Reading a minibinder interface on a Cellvibrio VOC domain protein

The starting design is a 73-residue minibinder that lays its first strand alongside a target strand and rests its second helix against the neighbouring helical surface. The target is a VOC domain-containing protein from an unclassified Cellvibrio.

Target sequence: MRWQSLSVKDPIESAKRYQRLFSAHVMELKNTLGESSFYMNLGGACLKLAAAPCVNADSQQRIELRMKEKDIFSIVDSLIQARELFQIESTTGNLFYTDVDGNIFEIVCIK

Starting binder sequence: MKEVTKEEMRELLRKNPPTKVKFYLDEDGDYVIEADFRQPDGSIEVYVLKIAEDDKEFIPIAKRAVYLVLKQN

Computed backbone of the complex, before any changes:
């Protein structure tokens, strides 16, 4: 299993945000010291939410998610209602969402 | 770039599918739905719908615009 680390300032807040926006199932695992790590499978990506207190707008990580059209519509509805920013173009049909940590989610529509 | 009303944006979407839809904050801090339309001469006309803070009537407009972009692929 290849887990890609996604750098975020606050893994708990990011987990809540991604659960709301993407309907993601986020798994919490604790190490032997009781420290929590957050993992999610989303759109074909395996992501570990890693705390990075120095994340800024110049720290851009690009994550490709592959989702069916129905799920993309659900995500757009959630983004609009949460007043989150997004863009979609007809040349690709891809939805672009940039989170508060500067992570860019490129959501590719699969049929 | 031309600012339009909700009804004008609905009419634009009825006639032609957009080539791009963007939801963003403009330089004044207002939320904006942008829809770009290709014209017969190949140029792009950009229309924006400014969204009041408590306005929810834009939601079906934005969803329709995104739907039309996705269906082009």
């Amino acid at each position: 299993m290849r887990w890609q680390s996604l750098s975020v300032k606050d893994p708990i807040e990011s987990a809540k945000r991604y659960q709301r926006l993407f309907s993601a199932h986020v798994m919490e695992l604790k190490n032997t010291l009781g420290e929590s790590s957050f993992y999610m499978n989303l759109g074909g990506a395996c992501l570990k939410l890693a705390a990075a207190p120095c994340v800024n707008a110049d720290s851009q990580q690009r994550i490709e998610l592959r989702m069916k059209e129905k799920d993309i519509f659900s995500i757009v509805d959630s983004l609009i209602q949460a007043r989150e920013l997004f863009q979609i173009e007809s040349t690709t049909g891809n939805l672009f969402y940039t989170d508060v940590d500067g992570n860019i989610f490129e959501i590719v529509c699969i049929k | 770039m031309k600012e339009v009303t909700k009804e004008e944006m609905r009419e634009l979407l009825r006639k032609n599918p957009p080539t791009k839809v963007k939801f963003y904050l403009d330089e004044d801090g207002d939320y904006v739905i942008e829809a770009d339309f290709r014209q017969p001469d190949g140029s792009i006309e950009v229309y924006v719908l400014k969204i009041a803070e408590d306005d929810k009537e834009f939601i079906p407009i934005a969803k329709r615009a995104v739907y039309l972009v996705l269906k082009q692929n």

Binder Thr19, Val21 and Phe23 pair through backbone hydrogen bonds with target Ser90, Ile88 and Phe86. The binder's helix covers target Phe73, Val76, Ile80 and Ile88, and its Lys63 and Lys71 form salt bridges with target Asp77 and Glu69. Every structure and every effect on binding here is a computed prediction, not a measurement. Each step alters the running best, initially this design, and is compared with it.

Problem: Suppose the binder receives V21Y. Is that an upgrade?

Solution: No, it is a large predicted downgrade. Tyr21 keeps the backbone bond to target Ile88, but binder Val69 loses target Glu89 and binder Gln72 loses target Ser90. The ring may be too bulky for this strand position, disturbing the nearby helix end.

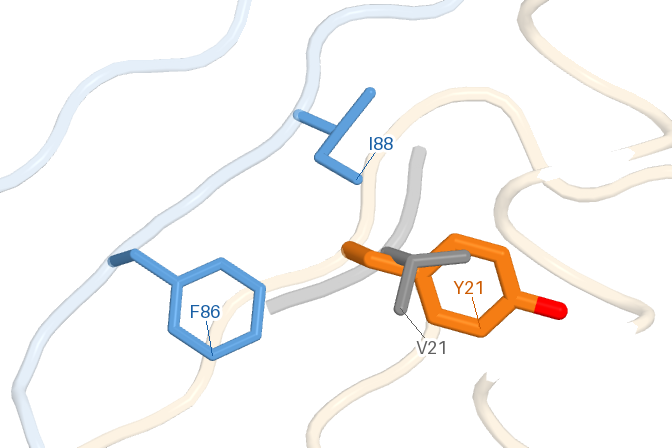
V21Y near target Phe86 and Ile88, with the old side chain gray, the new one orange and target residues blue. Each close-up shows one of several predicted models, with close polar atoms joined by dashes; only those that persist from model to model count as bonds in the text.

Problem: How does binding shift with E53Q/V66F?

Solution: It is predicted to weaken sharply. Gln53 loses the loop's backbone bond to target Arg83. Phe66 adds target Ile80 and Gln87 to valine's contacts, while the binder's Lys71 salt bridge disappears. Crowding in the helix is plausible, but neither substitution can be blamed alone.

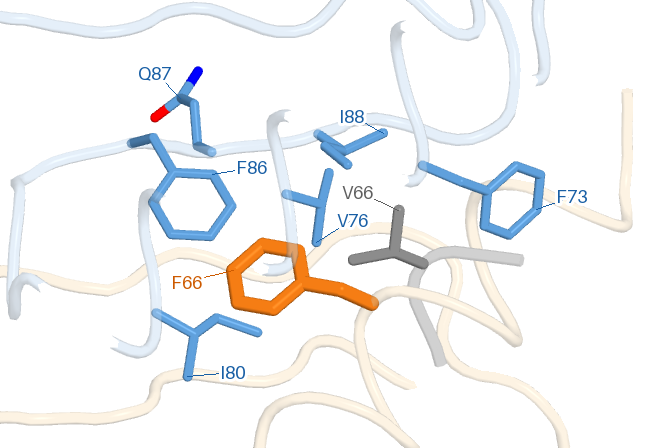
V66F among target Val76, Ile80, Phe86 and Ile88.

Problem: Does P18F/K22D compromise recognition of the target?

Solution: Yes, severely in the prediction, which finds no reliable binding arrangement. Binder Pro18 only grazes target Ser90, whereas Lys22 lies against target Gln87. Losing proline's rigidity or placing a short, acidic side chain in the pairing strand could each be responsible.

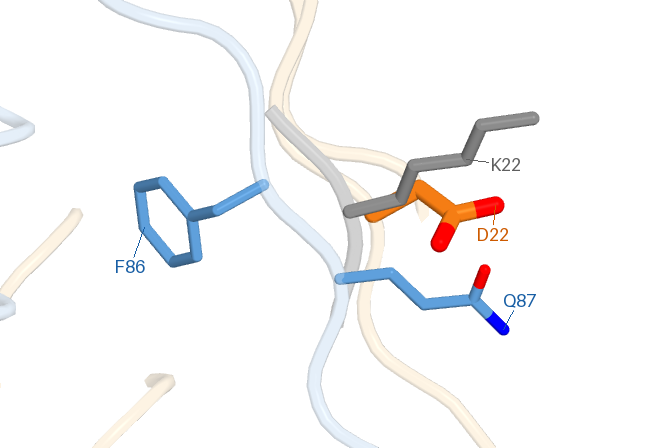
K22D near target Phe86 and Gln87.

Problem: Does V21M/A52S give the target a stronger partner?

Solution: No, a predicted equivalent, so the starting design stays. Met21 keeps the backbone bond and reaches target Phe86, while Ser52, like alanine, scarcely meets target Arg83. Flexible methionine may fit where rigid tyrosine does not.

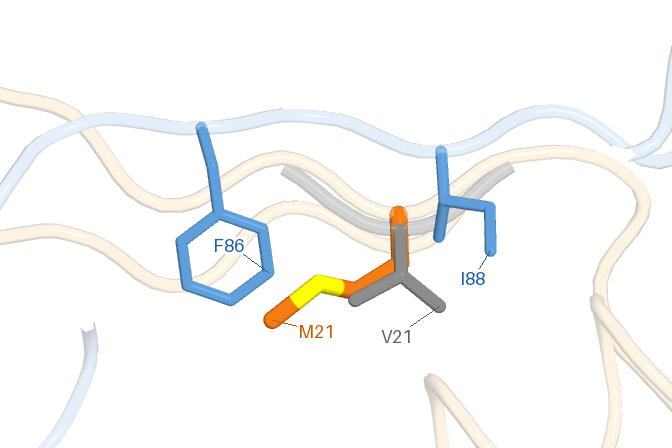
V21M near target Phe86 and Ile88.

Problem: Should T19V/L70R go forward into affinity maturation?

Solution: Yes, it boosts predicted binding and becomes the running best. Val19 retains threonine's hydrogen bonds to target Ser90. Leu70 touches target Phe73 and Ile88; Arg70 keeps Ile88, reaches Cys109, forms a salt bridge with target Glu69 and bonds to the target's Gly93 backbone. Arginine's long stem and charged tip seem suited to this partly greasy, partly acidic patch, although the gain belongs to the pair.

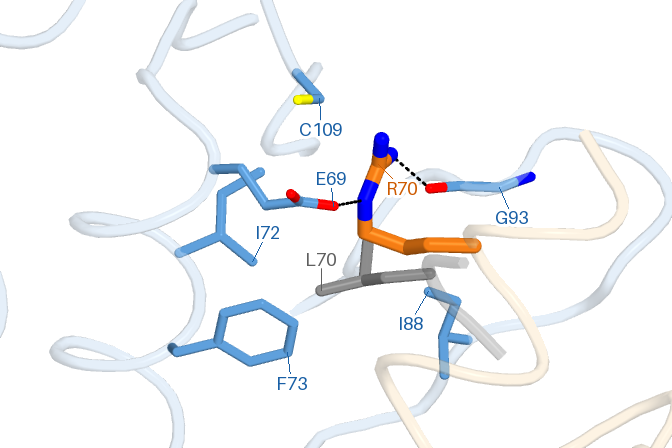
L70R among target Glu69, Ile88, Gly93 and Cys109.

Problem: Is F58E/V66Q harmful or helpful?

Solution: Very harmful, by prediction, with no dependable complex emerging. In the running best, Phe58 has no consistent target contact, while Val66 meets target Phe73, Val76 and Ile88. Polar glutamine probably suits that hydrophobic patch poorly, though losing Phe58 could also unsettle the binder itself.

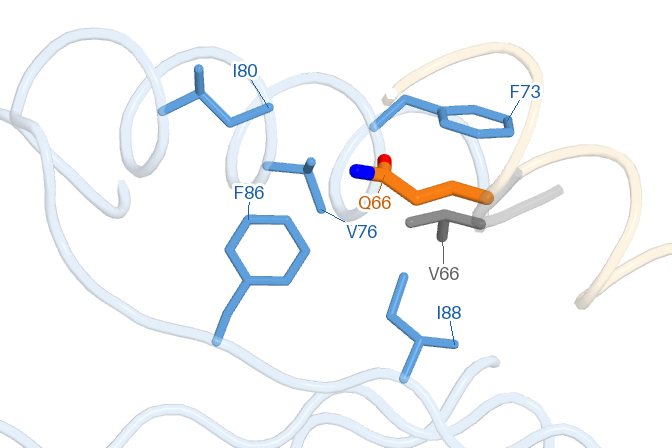
V66Q near target Phe73, Val76 and Ile88.

Problem: Suppose F23I goes in. Does binding improve?

Solution: No, it is a predicted wash and is not kept. Ile23 gives up the ring's contacts with target Ile80, Arg83 and Glu84, but still touches Phe86 and bonds to its backbone. New contacts, including binder Leu25 with target Leu85, may compensate.

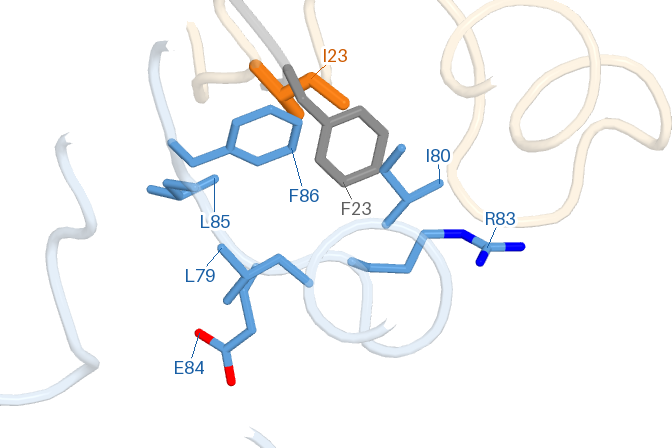
F23I near target Ile80, Arg83, Glu84 and Phe86.

Problem: Which way does binding move with R70Y/N73Q?

Solution: It is expected to weaken. Tyr70 lies against target Ile72, Phe73 and Ile88, but lacks arginine's salt bridge to target Glu69 and its bond to Gly93. Binder Gln73 preserves asparagine's contacts with target Ser90 and Gly93. The lost polar links are the likelier cause, though the substitutions are not tested separately.

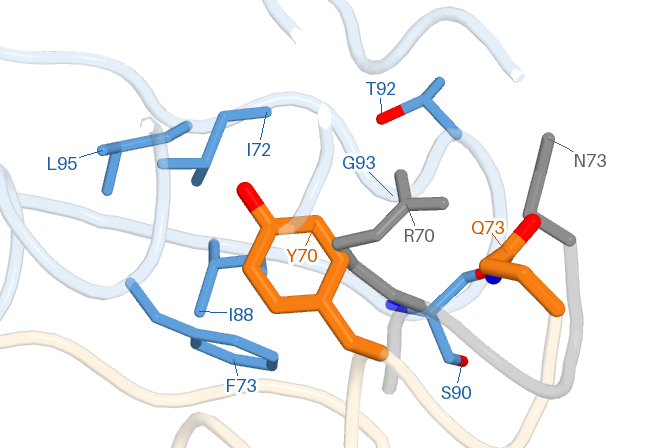
R70Y/N73Q among target Ile72, Phe73, Ile88, Ser90 and Gly93.

Problem: Does K63R compromise recognition?

Solution: No, predicted recognition is essentially unaffected, and lysine stays. Arg63 loses contact with target Phe73 but maintains the salt bridge to target Asp77, suggesting that either positive side chain serves.

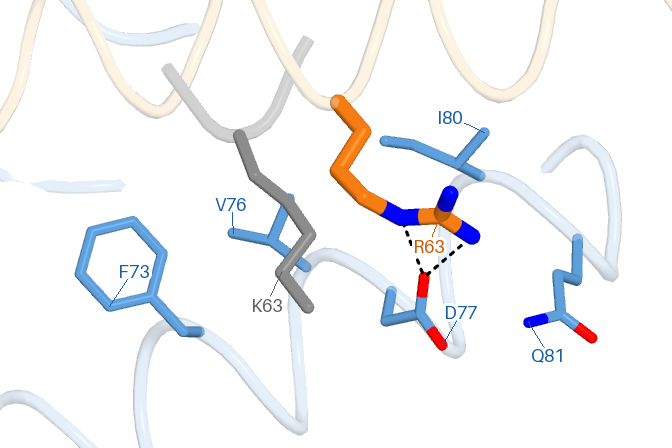
K63R near target Phe73 and Asp77.

Problem: Does V21K make a stronger partner than the running best?

Solution: No, a far weaker one is predicted, with no trustworthy placement on the target. Val21 pairs with target Ile88 in the middle of the strand. Since similarly long methionine is tolerated, the trouble is probably a charge in hydrophobic surroundings.

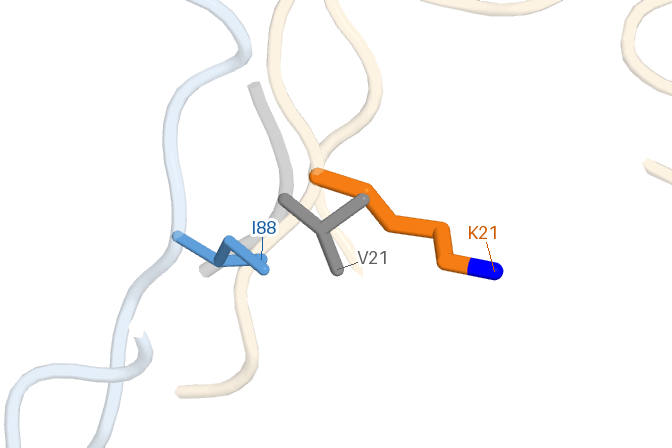
V21K near target Ile88, with the variant laid onto the earlier design's pose.

Problem: Does Y67E belong in the next round?

Solution: Yes, predicted binding improves, and it joins T19V/L70R in the running best. Tyr67 rests on target Phe73, whereas Glu67 holds no lasting target contact. Elsewhere, binder Tyr31 gains target Glu84 and Leu85, as binder Phe23 releases Arg83 and Glu84. The binder may settle differently, but the local contacts do not explain the gain.

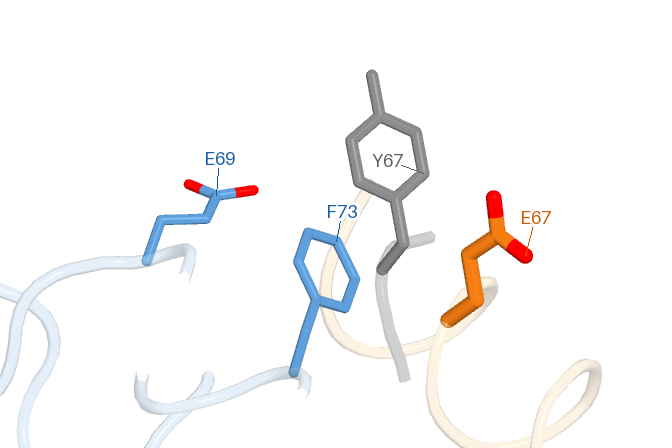
Y67E near target Glu69 and Phe73.

Problem: Does A62I help or harm?

Solution: It harms predicted binding. Ala62 touches target Ile80, and Ile62 also reaches Phe86, yet binder Tyr31 loses target Glu84 and binder Ala52 loses its bond to target Arg83. The larger side chain may wedge the helix out of its preferred seat.

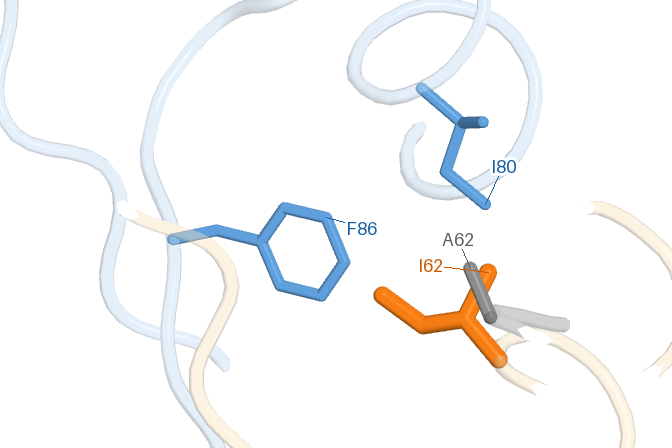
A62I beside target Ile80 and Phe86.

Problem: Suppose the helix takes I59F. Is that an upgrade?

Solution: No, the computed downgrade is large. Phe59 meets target Ile80 just as isoleucine does, but the same Tyr31 and Ala52 links vanish from the binder. Extra bulk over Ile80 again appears to shift the fit.

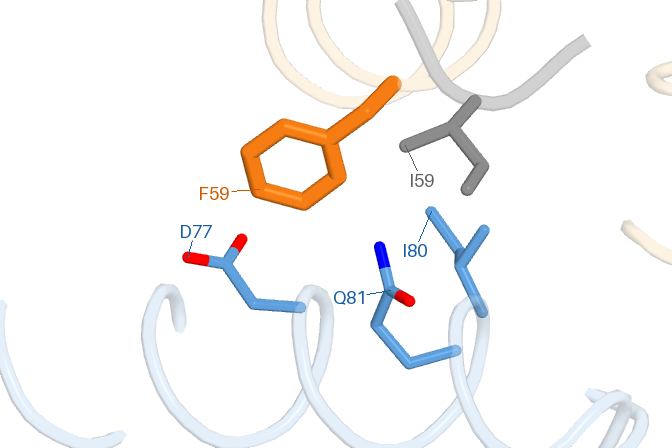
I59F near target Asp77, Ile80 and Gln81.

Problem: How does binding respond to D54Y?

Solution: No real shift is predicted, and aspartate stays. Either side chain merely brushes target Arg83, so this loop position probably contributes little.

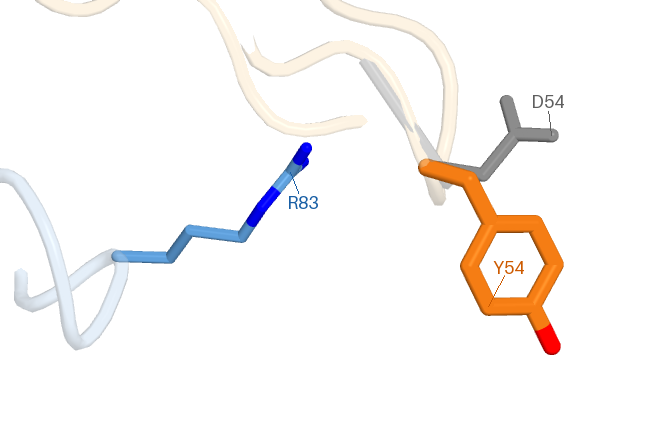
D54Y near target Arg83.

Problem: Does F23W/E53L impair recognition?

Solution: Yes, drastically in the prediction, leaving no convincing complex. Binder Phe23 fits against target Ile80 and Phe86, and Glu53 makes a backbone bond to target Arg83. Tryptophan may overfill a space that accepts isoleucine, but Leu53 could contribute, since the other pair that removes Glu53 also fares badly.

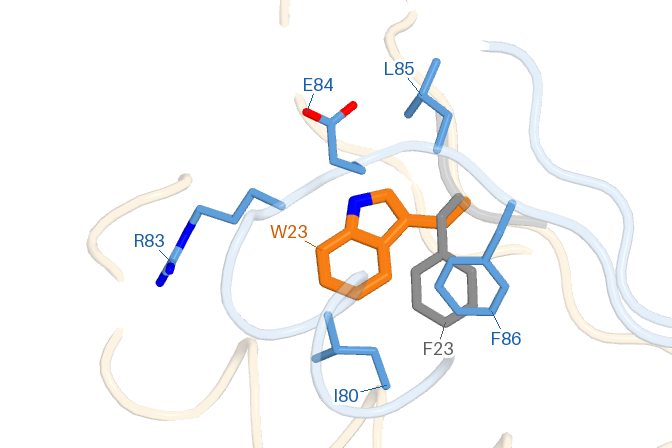
F23W near target Ile80, Arg83 and Phe86.

Problem: Does K63D offer the target a stronger partner?

Solution: No, a much weaker one by prediction. Lys63 bridges to target Asp77 and touches Ile80, whereas Asp63 puts negative charge beside negative charge. With arginine tolerated here, repulsion replacing attraction is the natural inference.

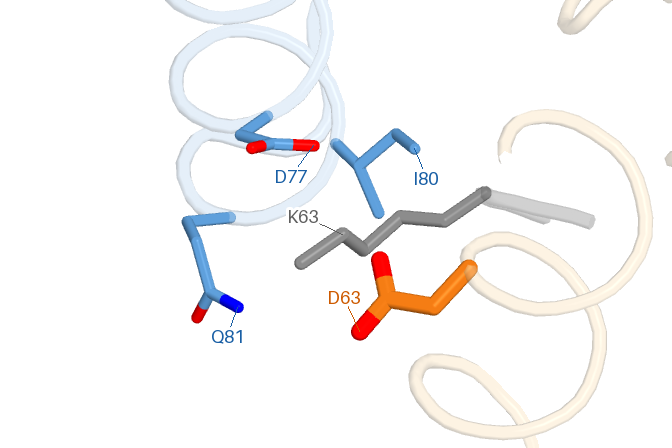
K63D near target Asp77 and Ile80.

Problem: Should I51D be carried forward?

Solution: It is optional, since predicted binding hardly changes, and isoleucine stays. Ile51 is only marginally in contact with target Arg83. Asp51 forms a salt bridge with it, but binder Ala52, Glu53 and Asp55 lose their backbone bonds to that arginine, so the exchange may simply cancel.

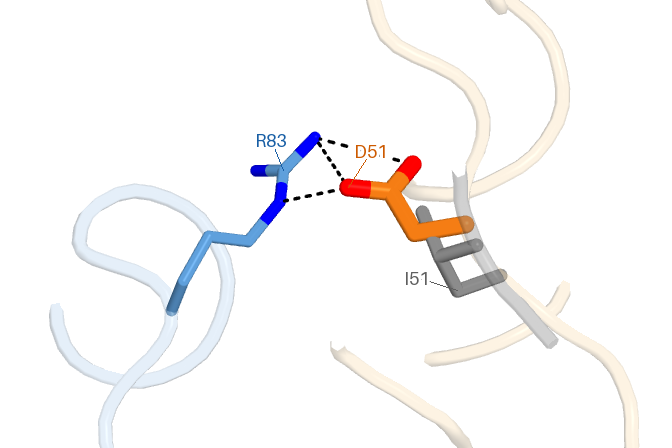
I51D near target Arg83.

The overall best carries T19V/Y67E/L70R. It is predicted to bind far better than the starting design, with a confidently modelled interface.

Final binder sequence: MKEVTKEEMRELLRKNPPVKVKFYLDEDGDYVIEADFRQPDGSIEVYVLKIAEDDKEFIPIAKRAVELVRKQN

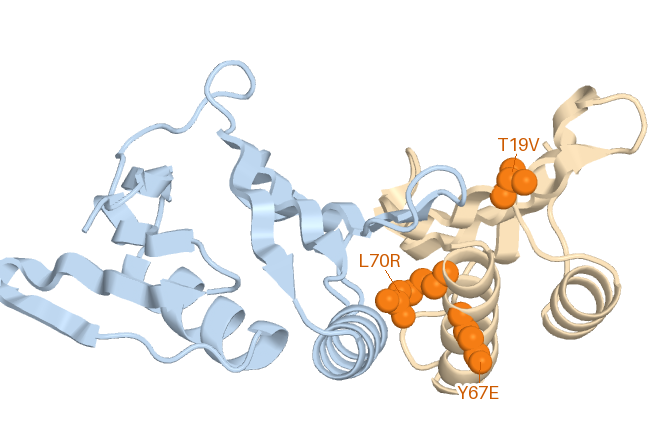
The whole final complex, with the target pale blue, the binder pale orange and side chains that differ from the start as orange spheres.

The predictions favor a binder whose positions 19, 21 and 23 pair with the backbone of target Ser90, Ile88 and Phe86. They favor valine or methionine at 21 and phenylalanine or isoleucine at 23. Over target Val76, Ile80, Phe86 and Ile88, the helix does best with modest hydrophobic side chains: Ile59, Ala62 and, on evidence from paired substitutions, Val66.

Around that core, the predictions favor a positive residue at binder 63 for target Asp77, and glutamate over tyrosine at 67. Arginine at 70 for target Glu69 is also favored, though tested only in pairs. The binder's loop holds target Arg83 through its backbone, and new side chains at 51 or 54 add no predicted benefit. The things to avoid are tyrosine or lysine at 21, added bulk at 59 or 62, and negative charge facing target Asp77.